# Redesigning a nanobody against a Thermotogaceae single-stranded DNA-binding protein

The target was a single-stranded DNA-binding protein from Thermotogaceae, of a family that protects exposed DNA during replication and repair. The site combined a surface of β-strands with an acidic, aromatic helical stretch near the C-terminus.

Target sequence: MPYFNRVILVGRITRDPETRYTTSGRMVATFNLAVNRPPRPDAEEVTDFIRIVTFGKLAEFAKMYLKKGQLILVEGELRLQRWQARDGTTRTTAEIWARDIRFLERKSVSETVEPEFEEEEETEFAESESQIENSDEDIFDDFWRESENPDEPPF

Starting nanobody: QVKLQESGGGLVQPGGSLRLSCASSVPVSYANKMGWYRQAPGKQRELVAGIIFTGITKYADSVKGRFTISRDDAKNTVFLQMNSLTTEDTAVYYCNANFYDGPGERDYWGQGTQVTVSS

The predicted pose of the binder on its target:
Amino acid sequence: MPYFNRVILVGRITRDPETRYTTSGRMVATFNLAVNRPPRPDAEEVTDFIRIVTFGKLAEFAKMYLKKGQLILVEGELRLQRWQARDGTTRTTAEIWARDIRFLERKSVSETVEPEFEEEEETEFAESESQIENSDEDIFDDFWRESENPDEPPF
Amino acid sequence: QVKLQESGGGLVQPGGSLRLSCASSVPVSYANKMGWYRQAPGKQRELVAGIIFTGITKYADSVKGRFTISRDDAKNTVFLQMNSLTTEDTAVYYCNANFYDGPGERDYWGQGTQVTVSS
Repeated sequence: MPYFNRVILVGRITRDPETRYTTSGRMVATFNLAVNRPPRPDAEEVTDFIRIVTFGKLAEFAKMYLKKGQLILVEGELRLQRWQARDGTTRTTAEIWARDIRFLERKSVSETVEPEFEEEEETEFAESESQIENSDEDIFDDFWRESENPDEPPF
Repeated sequence: QVKLQESGGGLVQPGGSLRLSCASSVPVSYANKMGWYRQAPGKQRELVAGIIFTGITKYADSVKGRFTISRDDAKNTVFLQMNSLTTEDTAVYYCNANFYDGPGERDYWGQGTQVTVSS
């Protein structure tokens, strides 16, 4: 019964990781990764936003060291969650349960890192109509699914 | 195992108010999301109000402005304040929570509490 489930992504963190805990008290840290598709001559760039979930020691690492705008490599497993929306359609949410995270940029140890980093990120996103938005509604939709599963017998 | 216990339901006159409580055996701050659902006789269960771990909330259109969901981490409880009740709000109200556990995300449900709005 062979199986293999591994995803490798390179992208930028869209906001600082959010932390919480499993029912047993193990740390969970989550964030979204903006992953660009390869450029095509006749099309606008497309960016995919992919939810990354970390547990335990990796979650502690993510909480401590990961920040909005950093370029990282994530290796993990794909997990799919299916649910039904209010309109009766079946929706699928994908998560990557991370196993390893690596920084892909070396910051200068000089005093200019923060301004250069912020300016580059601001300029890059300010020029795009598909700029990442951090509104409350967007955050809510990232994390919310209605529990309308017909296999959930209340009674 | 996670246990959710609703309380605060009962009989109330139109225009009245009730406050539902959902106590959790696991810290509510650990939940990915929590919510209140309701099911009236002969109808499908519907989401009334939701709150995610960051504290951001959303409401069904039928209850906006009248109902408020809140989370009290110190009391380990999620509340639903229901104001300006009408007979259309009569239903069994269920607390829902979603947590990560060993195999993944899991939804947990309370047993429900009856809310009856009648004169």

Every structure and binding outcome here was computed, and nothing was measured. Numbering runs sequentially along each chain and follows no antibody scheme.

In the starting model, the nanobody's CDR3 set Tyr100 against the target's strands, while Ile52, Phe53 and Ile56 of CDR2 covered target Ile139, Phe140 and Phe143 in the helix. A script made each candidate from the current lead, meaning the best design so far, beginning with this one.

## Candidate 1: E105F

The E105F variant was predicted to bind less avidly than the starting design. In CDR3, Glu105 had formed a salt bridge with target Arg145 while sitting near the like charge of target Glu95. Phenylalanine removed the charge and added a bulky ring, but the model gave no reliable pose to show which mattered. The replacement was dropped.

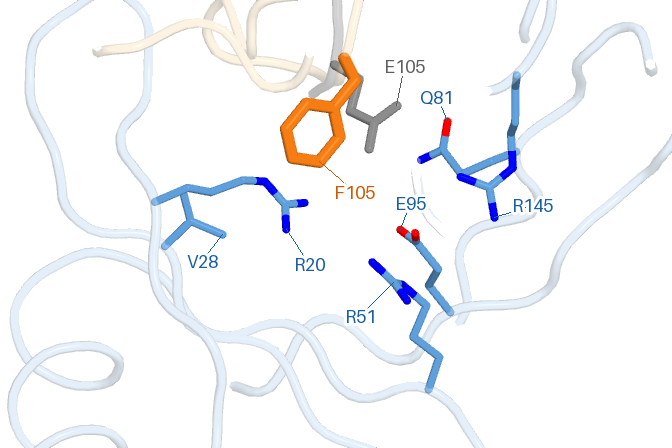
E105F, with the old side chain in gray, the new one in orange, and target residues including Gln81, Glu95 and Arg145 in blue. Throughout, dashed lines are the polar contacts of just the one model drawn; the text counts only contacts that most of the models share.

## Candidate 2: F99L

Relative to the current lead, F99L made the nanobody a poorer predicted binder. Phe99 in CDR3 had rested against Thr23 in a target loop. With leucine, the complex could not be placed with any certainty, so it is only an inference that the flat ring gave better support. Phe99 stayed.

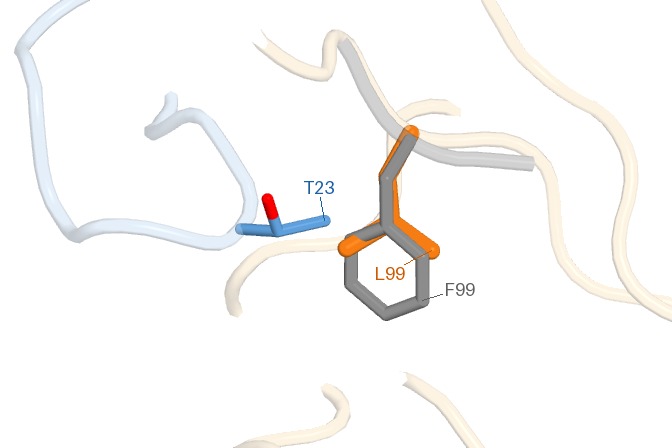
F99L beside target Thr23.

## Candidate 3: K33R

Next came K33R, which helped predicted binding. Lys33 in CDR1 had lain against target Trp144 and hydrogen-bonded to the backbone of target Arg145. Arginine kept these contacts, added a bond to the backbone of target Phe143, and packed against Arg145 despite their like charges. Its broad guanidinium group probably helped by reaching more backbone carbonyls than lysine could. Nanobody Tyr37 and Glu105 also gained contact with target Glu146 and Gln81, respectively. K33R became the current lead.

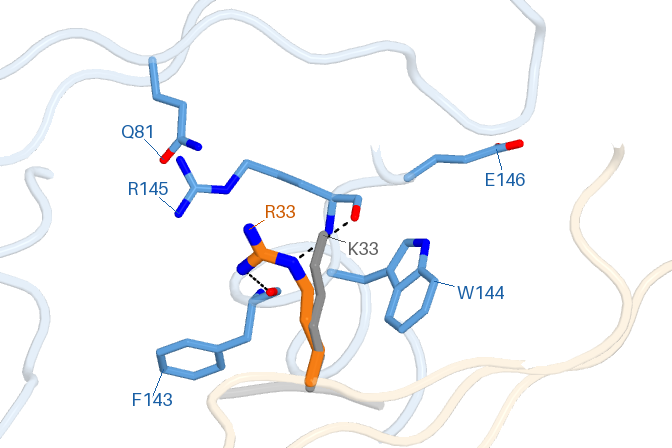
K33R with target Gln81, Phe143, Trp144, Arg145 and Glu146.

## Candidate 4: E105V

For E105V, the prediction was an improvement on the current lead. Valine gave up the salt bridge to target Arg145 but removed the like charge near target Glu95. It settled against Gln81 and Trp83 on a target strand, with its backbone hydrogen-bonded to Gln81.

Nanobody Arg33 traded its bond to the Arg145 backbone for one to the backbone of target Gln84, and framework Tyr37 bonded to target Trp144 and the Ala85 backbone. A compact, β-branched hydrophobe apparently suited this strand in a way that the larger phenylalanine had not. E105V was carried forward with K33R.

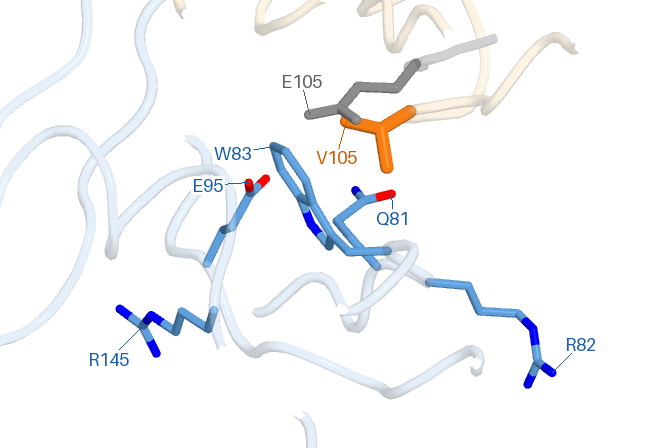
E105V with target Gln81, Arg82, Trp83, Glu95 and Arg145.

## Candidate 5: R33K + M34L

The R33K + M34L variant was expected to bind far less avidly than the current lead. Arg33 had linked target Trp83 and Gln84 with target Phe143 and Trp144, whereas lysine reached only Trp144 and Arg145. Framework Tyr37 and Leu47 lost their bonds to the backbone of target Ala85 and Arg86. Nanobody residue 34 only grazed Trp144 in either form. Losing arginine was a plausible cause, though M34L could have contributed, and neither was kept.

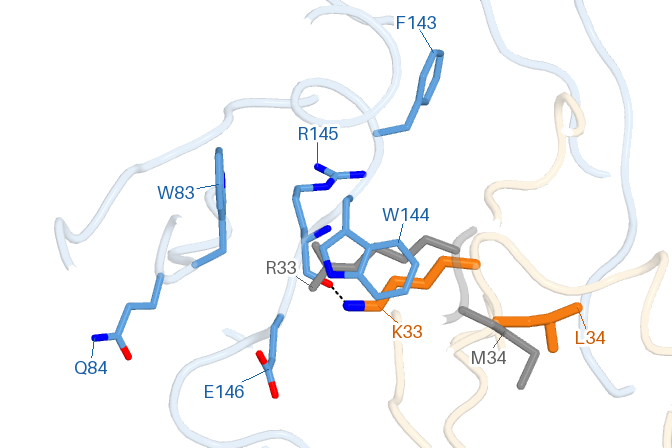
R33K + M34L with target residues including Trp83, Gln84, Phe143 and Trp144.

## Candidate 6: F99W

Relative to the current lead, F99W gave a roughly equivalent binder in the prediction. Tryptophan leaned on target Thr23 as phenylalanine had, while nanobody Val26 gained contact with Thr23 and framework Tyr37 with target Arg86. The position seemed to tolerate a larger aromatic ring better than it had leucine, but without a clear gain the lead was unchanged.

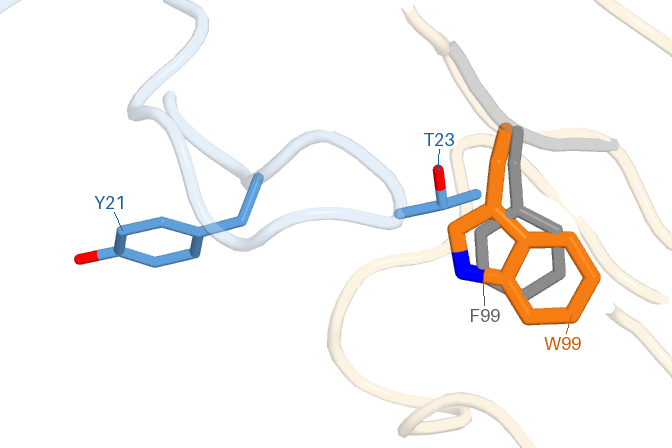
F99W with target Tyr21 and Thr23.

## Candidate 7: K58F + D107N

Consider K58F + D107N, which badly hurt predicted binding. In CDR2, phenylalanine retained Lys58's packing against target Arg86 and Phe140 but lost its salt bridge to target Asp141. In CDR3, Asp107 had bonded to the backbone of target Gln84, whereas asparagine lay against target Glu146 in a shifted pose. Either lost interaction could have mattered, and the pair was discarded.

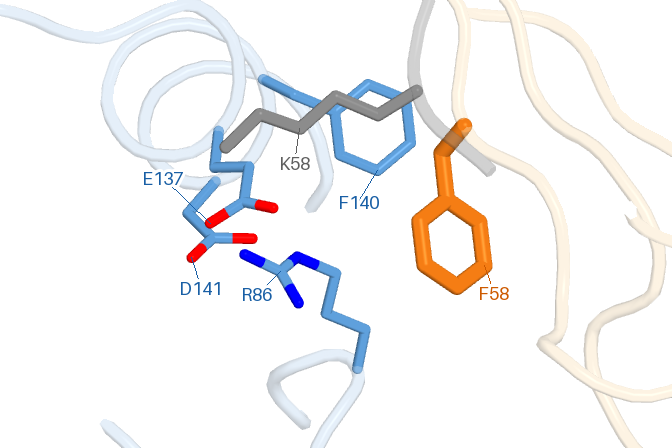
K58F with target Arg86, Glu137, Phe140 and Asp141.

## Candidate 8: V105S

For V105S, the computed result was a large regression from the current lead. Valine had fitted against target Gln81 and Trp83, but serine scarcely reached Gln81. The bonds from nanobody Arg33, Tyr37 and Leu47 to the target backbone at Gln84 through Arg86 also disappeared. Since serine is uncharged too, valine's benefit probably depended on nonpolar packing beyond simply removing glutamate's charge. Val105 stayed.

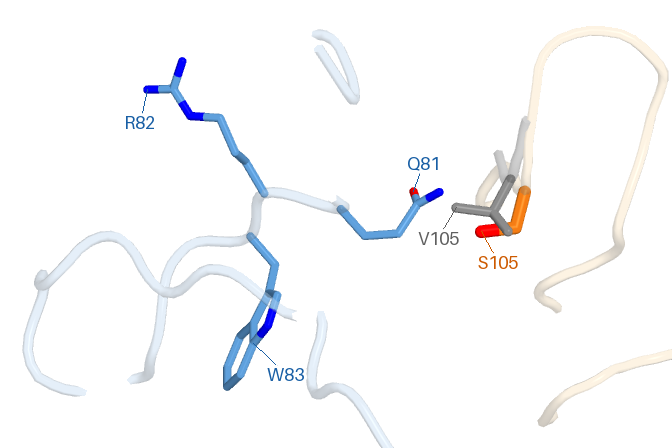
V105S with target Gln81, Arg82 and Trp83.

## Candidate 9: I51A

The I51A variant was predicted to bind far less avidly than the current lead and was set aside. Both side chains at this CDR2 position made only glancing contact with target Phe140 and Trp144, so direct contacts did not explain the loss. The pose nevertheless moved, and bonds to the target backbone at Gln84 through Arg86 broke. Ile51 may have supported CDR2 from within the nanobody.

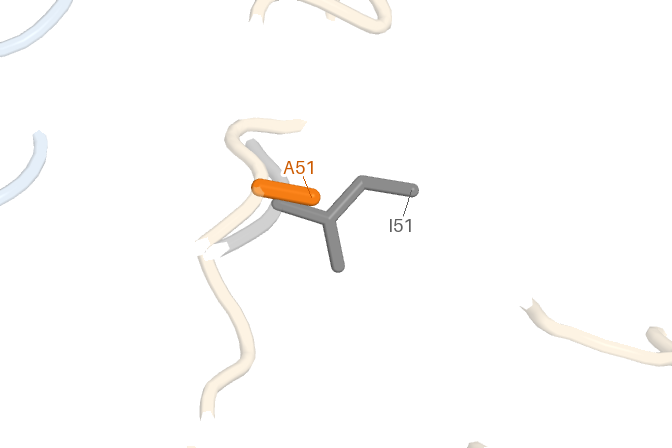
I51A, with the old binder laid onto the new pose and no target residue close enough to draw.

## Candidate 10: F99M + D101Y

Relative to the current lead, F99M + D101Y made a much poorer predicted binder. Within CDR3, Phe99 had rested on target Thr23, which Asp101 only brushed. No dependable pose emerged for the variant. The result fitted a preference for an aromatic residue at position 99, but the effect of D101Y could not be separated out. Both were dropped.

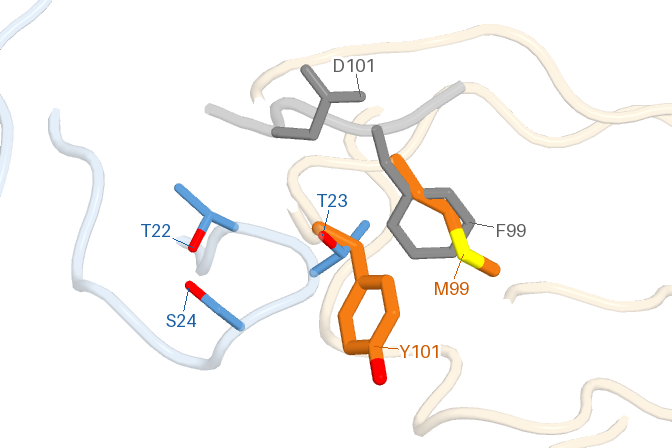
F99M + D101Y laid onto the earlier design's pose, with target Thr22, Thr23 and Ser24.

## Candidate 11: N32W

Then came N32W, which sharply weakened predicted binding. Asn32 in CDR1 had hydrogen-bonded to target Arg20 and nestled against both it and target Trp83. The tryptophan variant had no trustworthy placement. An indole was probably too large for this spot, and it could not accept a hydrogen bond as the amide could. Asn32 was retained.

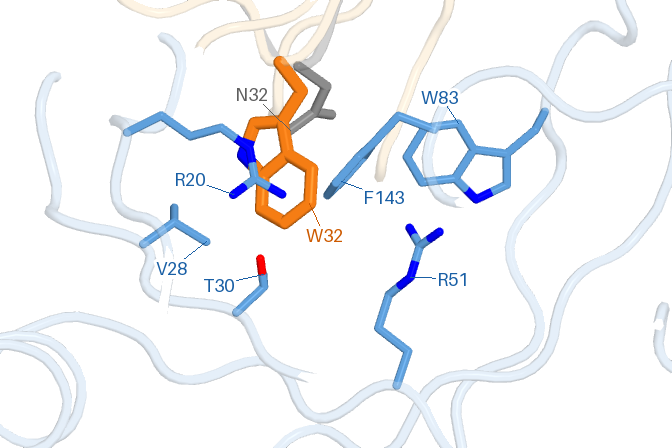
N32W laid onto the earlier design's pose, with target residues including Arg20, Trp83 and Phe143.

## Candidate 12: R33L

For R33L, the prediction was a steep decline from the current lead. Leucine contacted target Phe143 and Trp144 but lost arginine's reach to target Trp83 and Gln84, and its side chain could not bond to the target backbone. The pose shifted, and framework Tyr37 let go of target Ala85 and Trp144. Hydrophobic contact alone appeared insufficient here, and the lead kept Arg33.

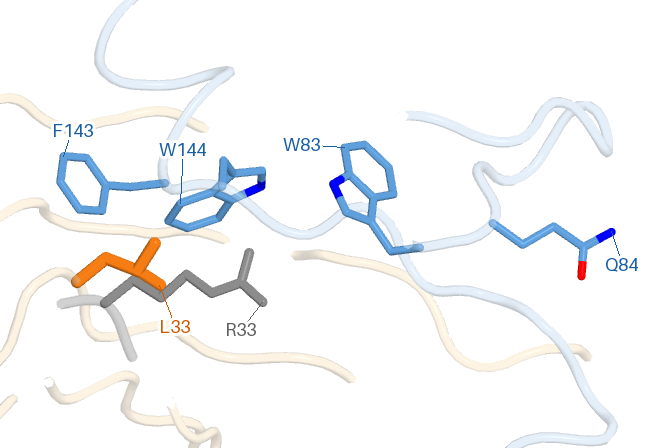
R33L with target Trp83, Gln84, Phe143 and Trp144.

## Candidate 13: R33W

The R33W variant was expected to bind much less avidly than the current lead. Tryptophan preserved the hydrogen bond to the backbone of target Phe143 and lay against target Trp144 and Arg145. However, it missed target Trp83 and Gln84, and framework Leu47 came away from target Arg86. Holding only the helical side was apparently no substitute for arginine's bridge to the strand, so the replacement was not kept.

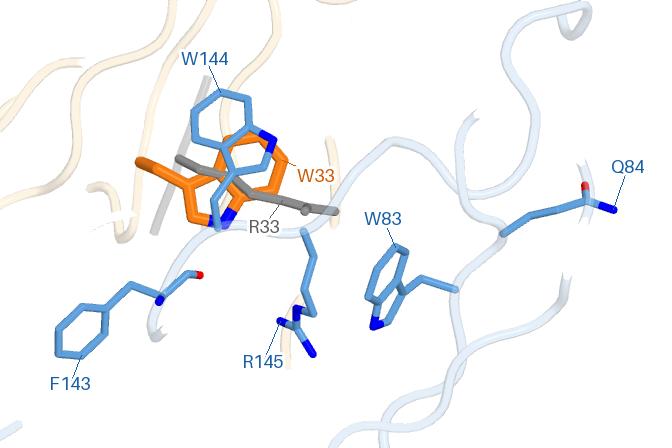
R33W with target Trp83, Gln84, Phe143, Trp144 and Arg145.

## Candidate 14: R33V + T57A

Relative to the current lead, R33V + T57A produced a far poorer binder in the model. Of Arg33's target partners, the short valine retained only Phe143. Nanobody residue 57 hardly touched target Phe140 before or after. In the altered pose, CDR2's Phe53 and Ile56 lost contact with target Phe143 and Ile139, respectively. This matched the other losses of Arg33, although T57A might have shared responsibility. The lead stood.

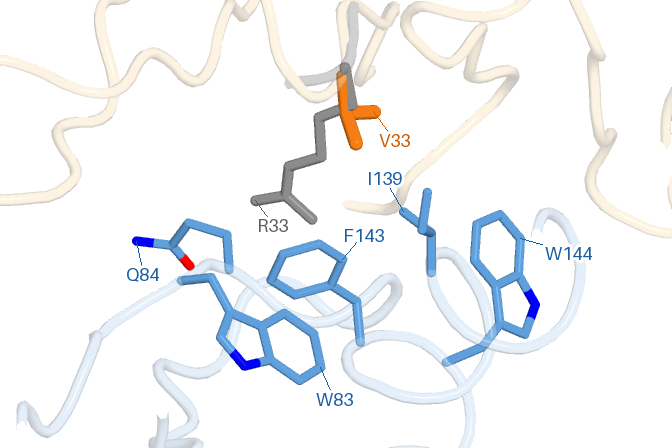
R33V with target Trp83, Gln84, Ile139, Phe143 and Trp144.

## Candidate 15: Y100P

Take Y100P, which severely hurt predicted binding. Tyr100 had lain among target Thr22, Val28, Val53, Phe55 and Trp97, hydrogen-bonding to target Glu95 and pairing backbone to backbone with target Thr23. Proline yielded no credible pose. It lacks both the aromatic ring and a backbone NH, and it restricts loop shape, any of which could have undone this anchor. Tyr100 stayed.

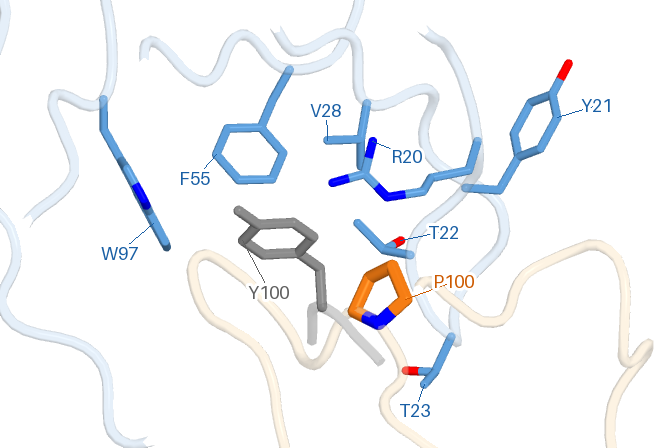
Y100P laid onto the earlier design's pose, with target residues including Thr23, Val28, Phe55 and Trp97.

## Candidate 16: F99W + P103D

For F99W + P103D, the computed result was an improvement on the current lead. Trp99 rested on target Thr23, and nanobody Val26 and Tyr37 gained the same contacts as with F99W alone. Because that single replacement had been neutral on the same lead, the gain pointed to P103D or to the combination.

The contacts did not explain it, since proline and aspartate both only skimmed target Arg79 and Trp97. Aspartate might have relaxed CDR3 or offered a longer-range attraction to Arg79. Both replacements were carried forward.

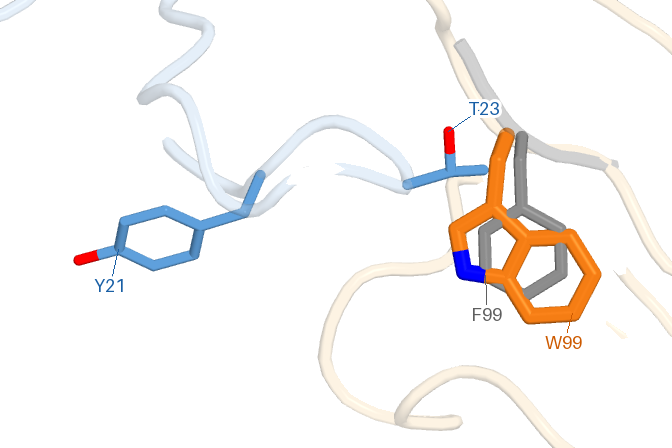
F99W beside target Tyr21 and Thr23.

## Candidate 17: Y100F

The Y100F variant was predicted to bind far less avidly than the current lead. Phenylalanine kept the backbone bond to target Thr23 and still met target Val28, Val53 and Phe55, but it lost the hydrogen bond to target Glu95 and the contact with target Trp97. The pose shifted, and nanobody Arg33 lost target Trp83 and Gln84. With only a hydroxyl removed, the Glu95 bond seemed important for positioning the nanobody. Y100F was not kept.

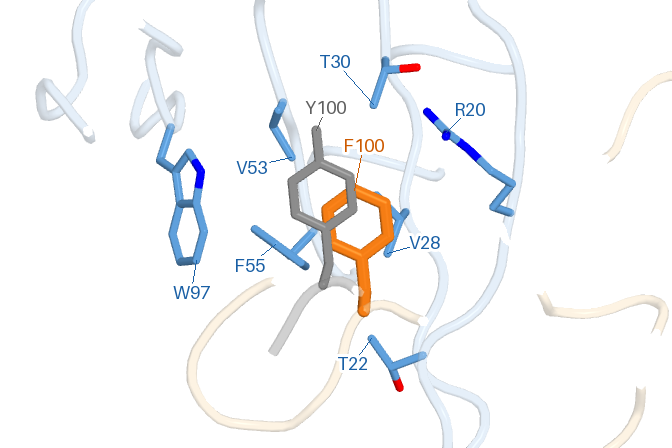
Y100F with target residues including Val28, Val53, Phe55 and Trp97.

## The final design and what the target favors

The best design was candidate 16, carrying K33R + F99W + P103D + E105V. It was predicted to bind far better than the starting nanobody, with a well-defined modelled interface.

Final sequence: QVKLQESGGGLVQPGGSLRLSCASSVPVSYANRMGWYRQAPGKQRELVAGIIFTGITKYADSVKGRFTISRDDAKNTVFLQMNSLTTEDTAVYYCNANWYDGDGVRDYWGQGTQVTVSS

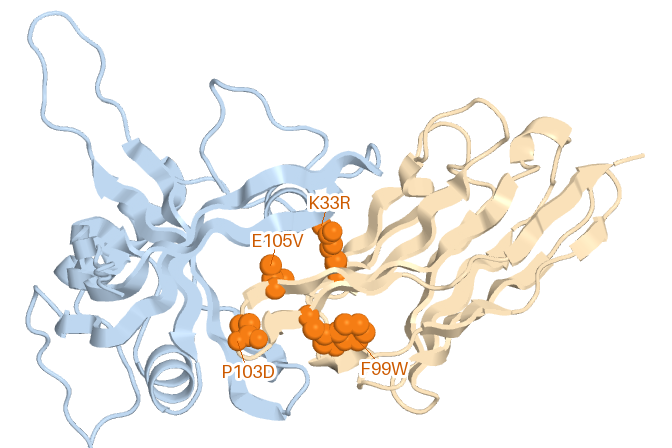
The whole final complex, with the target in pale blue, the binder in pale orange and the side chains that differ from the start as orange spheres.

The predictions favored a binder that held the target's strands and helical stretch together. That called for tyrosine at nanobody position 100, with its ring on the hydrophobic strand surface and its hydroxyl at target Glu95. Position 33 favored arginine, which could bridge the backbones of target Gln84 and Phe143. Position 105 favored a compact hydrophobe, valine, against target Gln81 and Trp83, accompanied by bonds from framework Tyr37 and Leu47 to the nearby target backbone.

Around these anchors, the preferred nanobody kept a small polar Asn32, an aromatic residue at 99, and hydrophobic Ile52, Phe53 and Ile56 against the helix. The evidence for its charged Lys58, Asp103 and Asp107 came only from paired replacements. The predictions argued against replacing Arg33 or Tyr100, adding a bulky ring at 32 or 105, putting serine at 105, or trimming Ile51, which mattered despite having almost no contact with the target.